# Reshaping a nanobody against an acyl-CoA thioester hydrolase

A phenylalanine sits on a helix of the target, an acyl-CoA thioester hydrolase from Alphaproteobacteria, its oily ring a turn away from an acidic side chain. Helices and strands nearby complete a site that mixes polar and nonpolar chemistry.

Target sequence: MTGPVSFETARLTRRVAQPGDIDALGHVNNAVYVTWVQDAGVEHWFAVAPDAVKARVHWVCLRHEVDYREPVLEGEEVEVRTWLGRVSGPRFDRHVDVRKPGAKRFSCRAVTTWLMLESATGRPLRVGDDVLEAFGLVPSGHRV

Starting nanobody (VHH): EVQLVESGGGLVQAGGSLRLSCVASGITGGLYFVAWYRQPPGNERDWVATIYGDLEFYADSVKGRFTVSRDNAKNTLYLQMNSLEPEDTATYYCWDQNHPIWGQGTLVTVSS

This is the structural model for those sequences.
Amino acid sequence: MTGPVSFETARLTRRVAQPGDIDALGHVNNAVYVTWVQDAGVEHWFAVAPDAVKARVHWVCLRHEVDYREPVLEGEEVEVRTWLGRVSGPRFDRHVDVRKPGAKRFSCRAVTTWLMLESATGRPLRVGDDVLEAFGLVPSGHRV
Amino acid sequence: EVQLVESGGGLVQAGGSLRLSCVASGITGGLYFVAWYRQPPGNERDWVATIYGDLEFYADSVKGRFTVSRDNAKNTLYLQMNSLEPEDTATYYCWDQNHPIWGQGTLVTVSS
């Protein structure tokens, strides 16, 4: 099992806060963090999912649970860490931690509930071994 | 309500190029999270390319040959297909993942 399941094993990307991310108070707008949270999940999926799986399923967000702590200023770099949590039928939890490099406190931390849908029908579809393999959460060739 | 109409398909020789268009009607937020898929004759639908915001993603089989783009003023998604191969023969579909609907598709046939 090699997939990201913790802060320590998280998939790490980096972003620099842009002028358009900044609100009138001079900090990254709280809604922008939610965009960064969603972007991390979308990037991860497209990076690891086999093309055949991308053809069959897609994801919708049901819920973001978000905490904010340290503000981020224009031009500051952040580390965006994402890892996977609980799978429950068609639902898959994703964690994201946004913080400045070396910071002991996060700027934004989220848990997002993603719902997997079958693309052909639009109906919820139980998360299967092909998706779990894509994320490295079960060994390759694992079958029920 | 939302309708996607693909066009620009046809018969082309291997090595050739085509530009596909997908006109969306009934949308109000522009083309933010959109994709191209294709279905080869007698086979399952394959994913080709996705635009998500400012990001583009491509299937391995088309990287470097196909380019996805959009014009939100015209509510139109494009697929520029270069260096076409017989394996690219398929009906091509556009898809708006925020409004998961399918159009009728446009047939591309690549002869050797």

Structures and outcomes alike are computed, not measured, and each effect comes from comparing predicted interfaces. Residues are numbered sequentially along each chain, not by an antibody scheme. Each candidate makes one or more swaps in the best design so far, called the reference, and is judged against it.

## 1. F33L/F57L

The first candidate replaces two binder phenylalanines, F33 in CDR1 and F57 in CDR2, with leucine. The model cannot place the starting nanobody reliably, so neither ring has known partners.

The predicted effect is negative, and the start remains the reference. Leucine is hydrophobic but lacks a flat aromatic face. That may matter, though this candidate's placement is also too uncertain to tell.

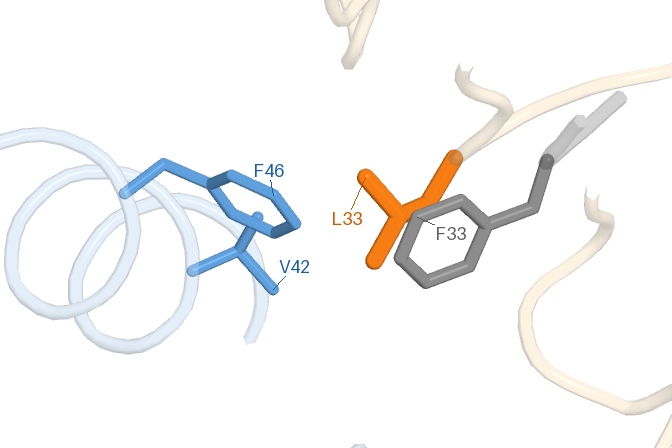
The binder's F33L swap is shown near target V42 and F46, with the old side chain gray, the new one orange and target residues blue. Dashes in these pictures mark polar contacts in a single prediction; the text follows the consensus of the predictions, so the two can differ.

## 2. Y52L/F57V

Two CDR2 aromatics, Y52 and F57, give way to smaller aliphatic side chains. Neither has trustworthy contacts in the reference.

By the model, this candidate is less likely to bind, and it is dropped. It finds no dependable position on the target, so contacts cannot explain the loss.

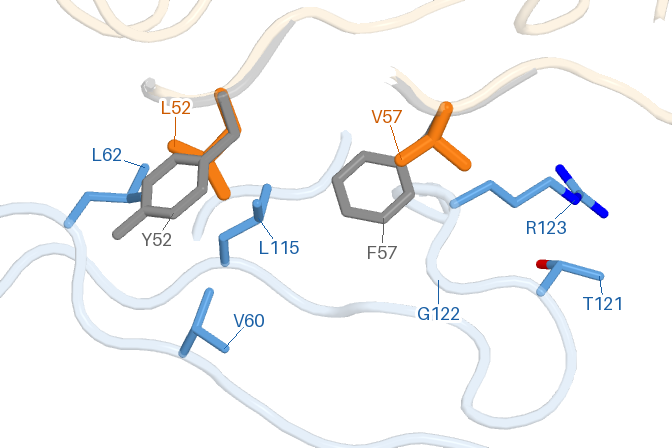
Y52L/F57V appears with target V60, L62, L115 and R123, the old binder laid onto the new pose.

## 3. Y52H/P100S

Histidine replaces the binder's Y52, and serine replaces P100 in CDR3. What the old residues touch is unresolved.

The pair has a negative predicted effect, leaving the reference unchanged. The docking stays doubtful, and neither swap can be blamed alone.

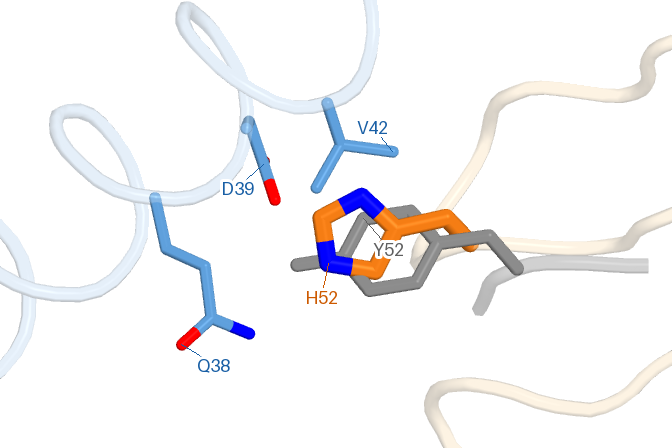
Y52H is drawn beside target Q38, D39 and V42.

## 4. Y52M/F57K

Binder Y52 and F57, still without defined partners, become a flexible methionine and a positively charged lysine.

The model finds this candidate less likely to bind, so the start is retained. Once more, there is no reliable complex from which to read a cause.

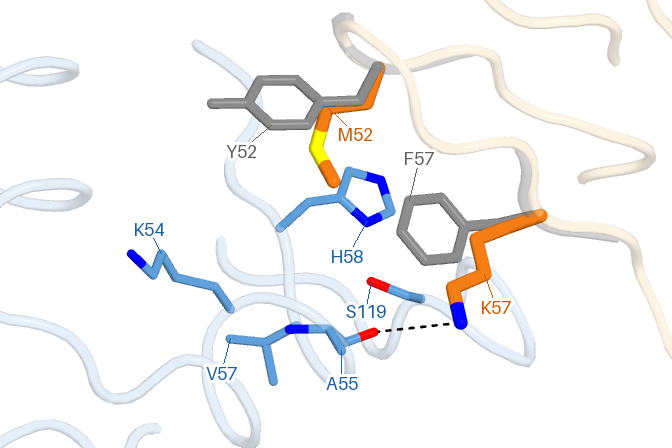
Y52M/F57K is shown with target K54, A55, V57, H58 and S119, the old binder superimposed on the new pose.

## 5. P100L

A single swap turns CDR3's P100, whose contacts are unknown, into leucine.

The predicted effect is large and positive, and this candidate becomes the reference. The nanobody now takes a well-defined position, with its L100 against V60 on a target strand. Leucine reaches farther than proline and frees the backbone from proline's ring, so it probably helps through hydrophobic contact, a better loop shape or both.

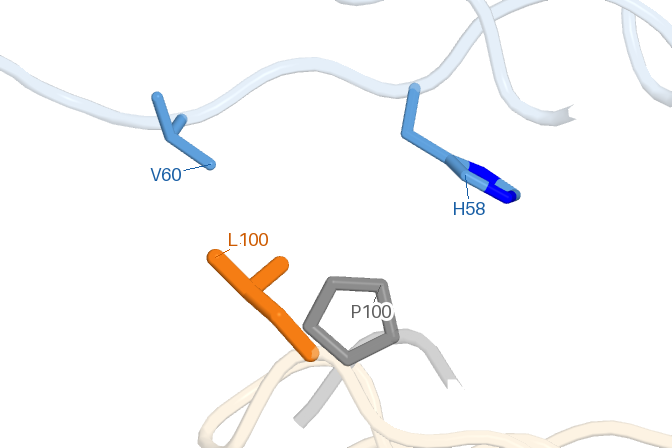
P100L is shown with target H58 and V60.

## 6. Y32H/A59V

In CDR1, Y32 becomes histidine, and in CDR2, A59 becomes valine. The tyrosine only grazes target T35 and D39, and the alanine just brushes target D51.

This candidate is far less likely to bind, by the model, and is discarded. Its placement is no longer reliable. Such faint contacts do not explain so large a loss, although a bulkier valine might crowd its surroundings.

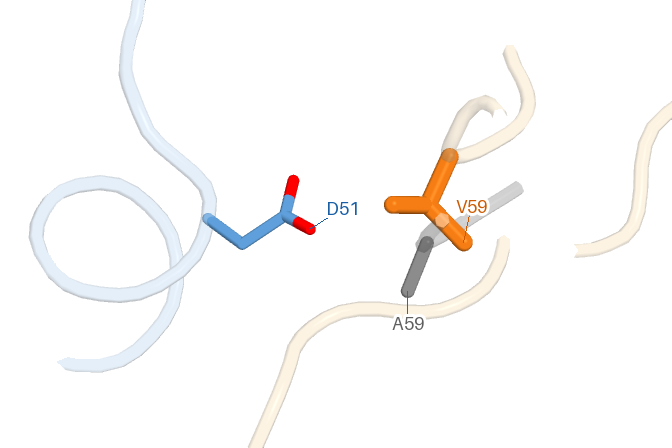
A59V is drawn next to target D51.

## 7. Y52F/F57I

These swaps remove the hydroxyl from binder Y52 and the ring from binder F57. Y52 hydrogen-bonds to target Q38 and D39 while resting against D39 and V42. F57 leans on the target's helical phenylalanine, F46.

The predicted effect is strongly negative, so the P100L design stays the reference. The model can no longer settle on a complex. Lost hydrogen bonds and lost contact between aromatic rings are both plausible causes, which this pair cannot separate.

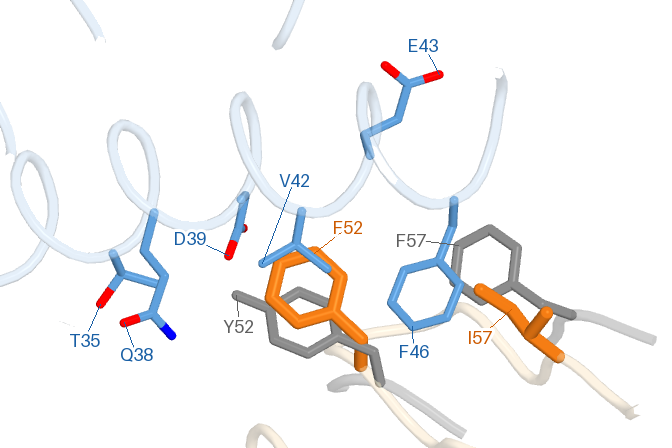
Y52F/F57I appears with target Q38, D39, V42 and F46.

## 8. F33W/F57Y

Binder F33 grows to tryptophan, and F57 gains a hydroxyl as tyrosine. In the reference, both touch target F46, and F33 also meets target V42.

By the model, the candidate is more likely to bind, and both swaps are carried forward. W33 keeps the contact with V42 but not F46, while Y57 stays against F46. Larger side chains that remain aromatic may fit the helix better, though neither swap can claim the gain alone.

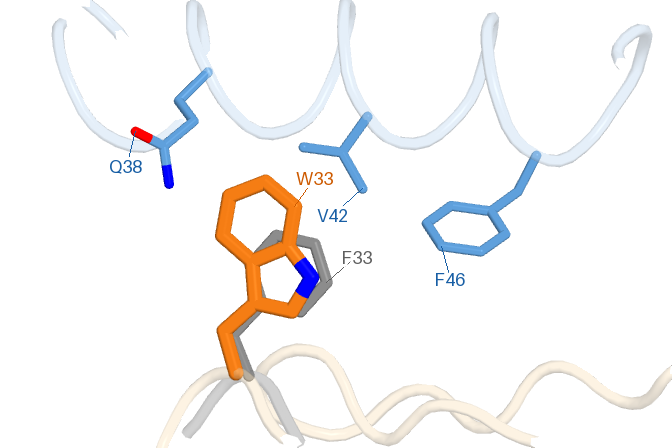
F33W is shown with target Q38, V42 and F46.

## 9. L55F

Phenylalanine replaces L55, a CDR2 residue with no consistent partner on the target.

The predicted effect is about neutral, and the reference keeps its leucine. F55 makes no lasting contact either, which probably explains why the extra bulk matters so little.

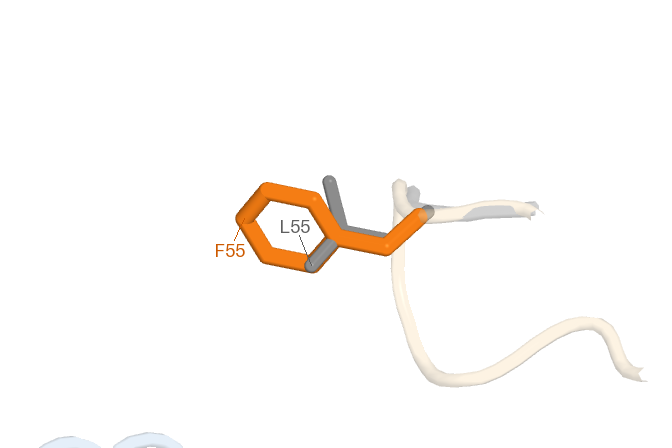
L55F is shown with no target residue close enough to draw.

## 10. L55F/Q97N

L55F returns, now alongside a swap of CDR3's Q97 to asparagine. L55 has no regular target contact, whereas Q97 hydrogen-bonds to the backbone of target W59.

The predicted effect is positive, and the pair enters the reference. N97 preserves the backbone bond, and F55 still lacks a steady partner. Elsewhere, binder W33 gains contact with target W114, and binder L100 with target L117.

Since L55F alone changes little, Q97N is the likelier source of the gain. Asparagine carries the same amide on a chain one carbon shorter, which may let neighboring residues settle closer to the target.

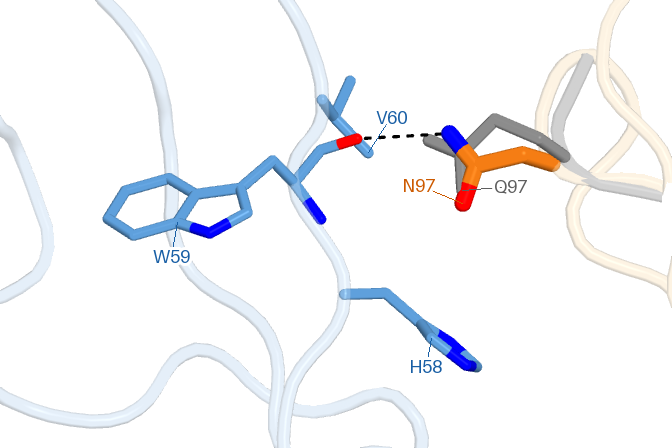
Q97N is drawn with target H58, W59 and V60.

## 11. N97K/L100G

Within CDR3, N97 becomes lysine and L100 becomes glycine. N97 bonds to the backbone of target W59, and L100 nestles against target V60 and L117.

The model makes this candidate much less likely to bind, and the reference stands. K97 still makes the backbone bond, but G100 holds no contact. Binder W33 also loses target W114, while binder Y37 and W102 lose their hydrogen bond and packing, respectively, with target H58. Removing the leucine, lengthening residue 97 or both seem to loosen the interface along the strands.

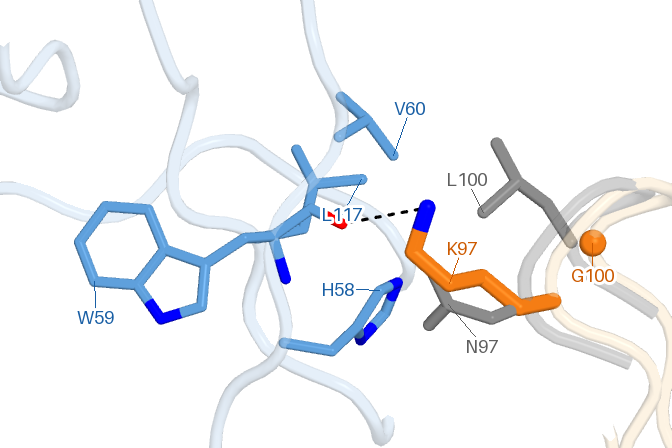
N97K/L100G appears with target H58, W59, V60 and L117.

## 12. Y52T/Y57F

Binder Y52 shrinks to threonine, and Y57 reverts to phenylalanine. Y52 hydrogen-bonds to target Q38 and to both the side chain and backbone of D39, and it lies against D39 and V42. Y57 touches target F46.

A large negative effect is predicted, so neither swap is kept. T52 retains a bond to D39 and contact with V42, but loses the bonds to Q38 and the backbone. F57 touches target E43 and F46. Binder Y32 now bonds to and presses against target D39, and binder W33 reaches target Q38.

New contacts need not mean a better design. Threonine is probably too short to do the tyrosine's job, though Y57F may share the blame.

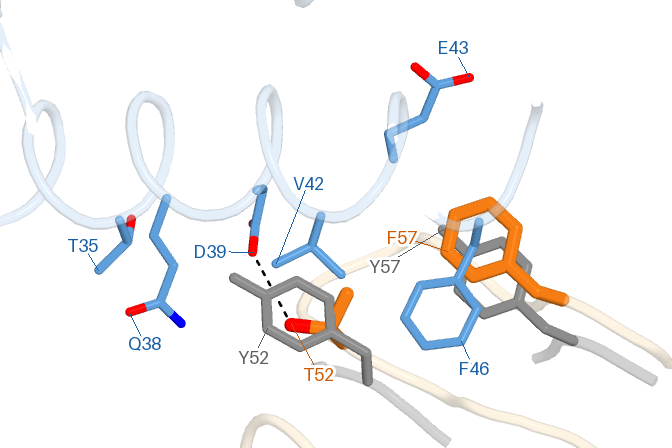
Y52T/Y57F is shown with target Q38, D39, V42, E43 and F46.

## 13. Y52F/Y57I

The same binder tyrosines now become phenylalanine and isoleucine. Beforehand, Y52 bonds to target Q38 and D39, and Y57 rests on target F46.

By the model, binding is far less likely, and the candidate is set aside. As in candidate 7, the nanobody loses its defined position. The intervening improvements apparently cannot offset losing the hydroxyl at 52 together with the ring at 57.

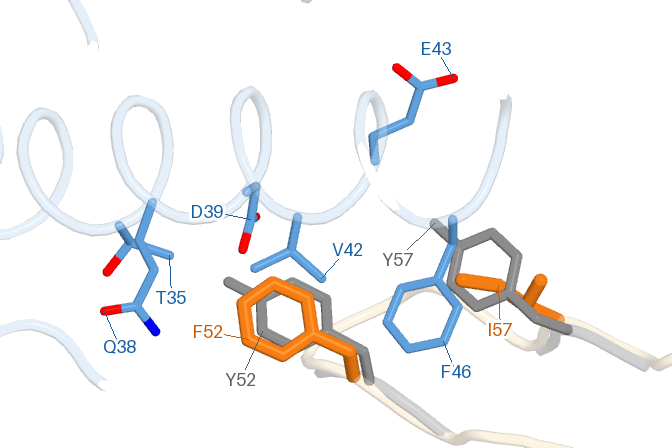
Y52F/Y57I is drawn near target Q38, D39, V42 and F46.

## 14. Y32R/Y52H

Arginine replaces binder Y32, which only skims target T35 and D39. Histidine replaces Y52, the hydrogen-bond partner of target Q38 and D39.

The candidate is about as likely to bind as the reference, by the model, and is not adopted. R32 finds no stable partner. H52 bonds to Q38 and fits against target Q38, D39 and V42, while binder F55 gains contact with D39.

Like tyrosine, histidine combines a ring with hydrogen bonding, which may make it a workable substitute here. Its own effect is not isolated, however, either in this pair or in candidate 3, which fares worse.

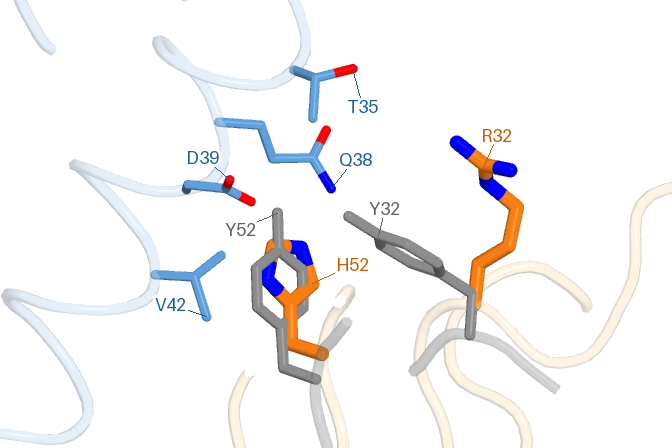
Y32R/Y52H appears with target T35, Q38, D39 and V42.

## 15. T50A

CDR2's T50, which sits against target F46, is trimmed to alanine.

The predicted effect is negative, and threonine stays. A50 still touches F46, so no partner is lost. The smaller side chain may cover the ring less fully or give nearby binder residues less support.

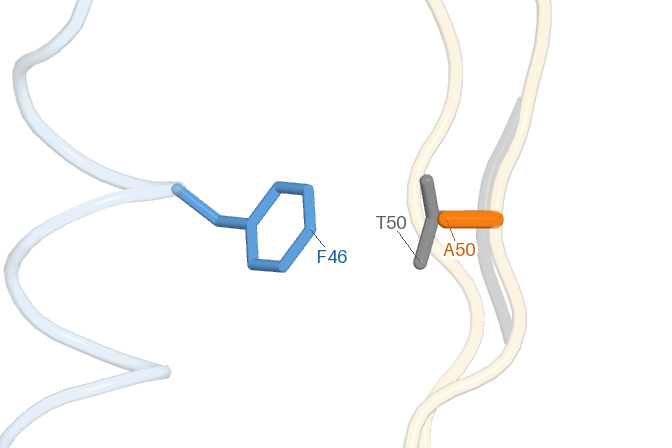
T50A is shown beside target F46.

## 16. W95Q/N97F

In CDR3, W95 becomes glutamine and N97 becomes phenylalanine. W95 lies against target H58, and N97 bonds to the backbone of target W59.

The model rates this candidate far less likely to bind, and the reference is unchanged. Q95 hardly reaches H58. F97 contacts H58 but gives up the backbone bond, and binder W102 loses its contact with H58. The new ring apparently cannot make up for these losses, although the two swaps' shares are unknown.

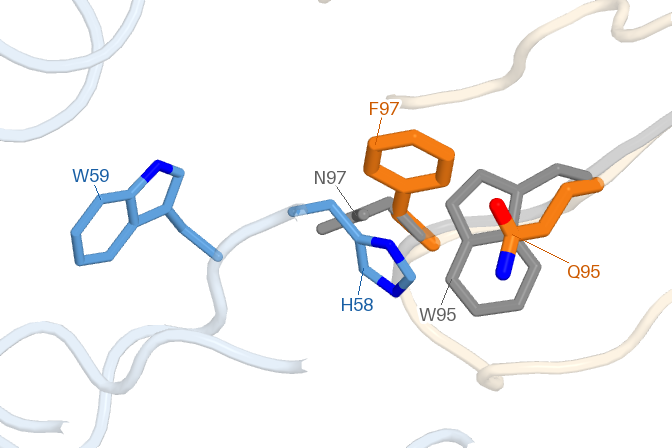
W95Q/N97F is drawn with target H58 and W59.

## The resulting design and what the target wants

The best design overall is candidate 10, which carries F33W/L55F/F57Y/Q97N/P100L. By the model, it is far more likely to bind than the start, and its interface is predicted with confidence.

Final sequence: EVQLVESGGGLVQAGGSLRLSCVASGITGGLYWVAWYRQPPGNERDWVATIYGDFEYYADSVKGRFTVSRDNAKNTLYLQMNSLEPEDTATYYCWDNNHLIWGQGTLVTVSS

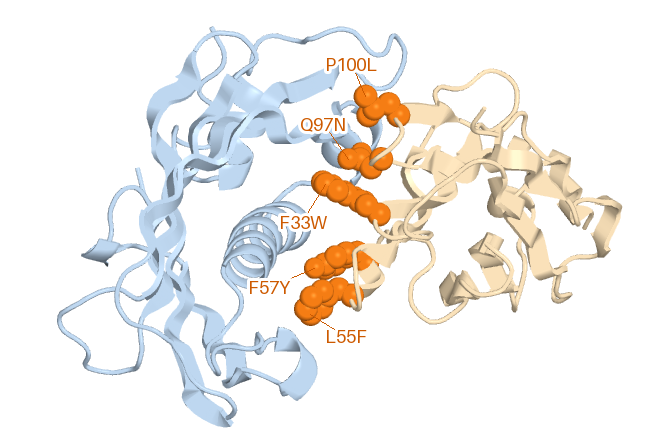
The whole final complex shows the target in pale blue and the binder in pale orange, with side chains that differ from the start as orange spheres.

Along the target's strands, the predictions favor leucine at binder position 100, against target V60 and L117; introducing it gives the clearest single gain. They also favor a short amide at binder 97, bonding to the backbone of target W59. Target H58 is held by binder W95 and W102 and a hydrogen bond from Y37.

On the helical side, the predictions favor a ring that can hydrogen-bond at binder 52, facing target Q38 and D39. Aromatics suit binder 33 and 57, with tryptophan against target V42 and W114 and tyrosine against target F46. At binder 50, also beside F46, threonine is preferred to alanine.

The binder's framework contributes too, though no swap tests it. Its W47 covers target F46, D51, K54 and A55, and the backbone of its D60 bonds to target D51 despite their like charges.

The predictions argue against stripping the CDR2 rings, trading away the CDR3 contacts, or assuming that lightly touching residues are free to change, as Y32H/A59V shows. They favor hydrophobic cover across helices and strands, with hydrogen bonds kept at binder positions 52 and 97.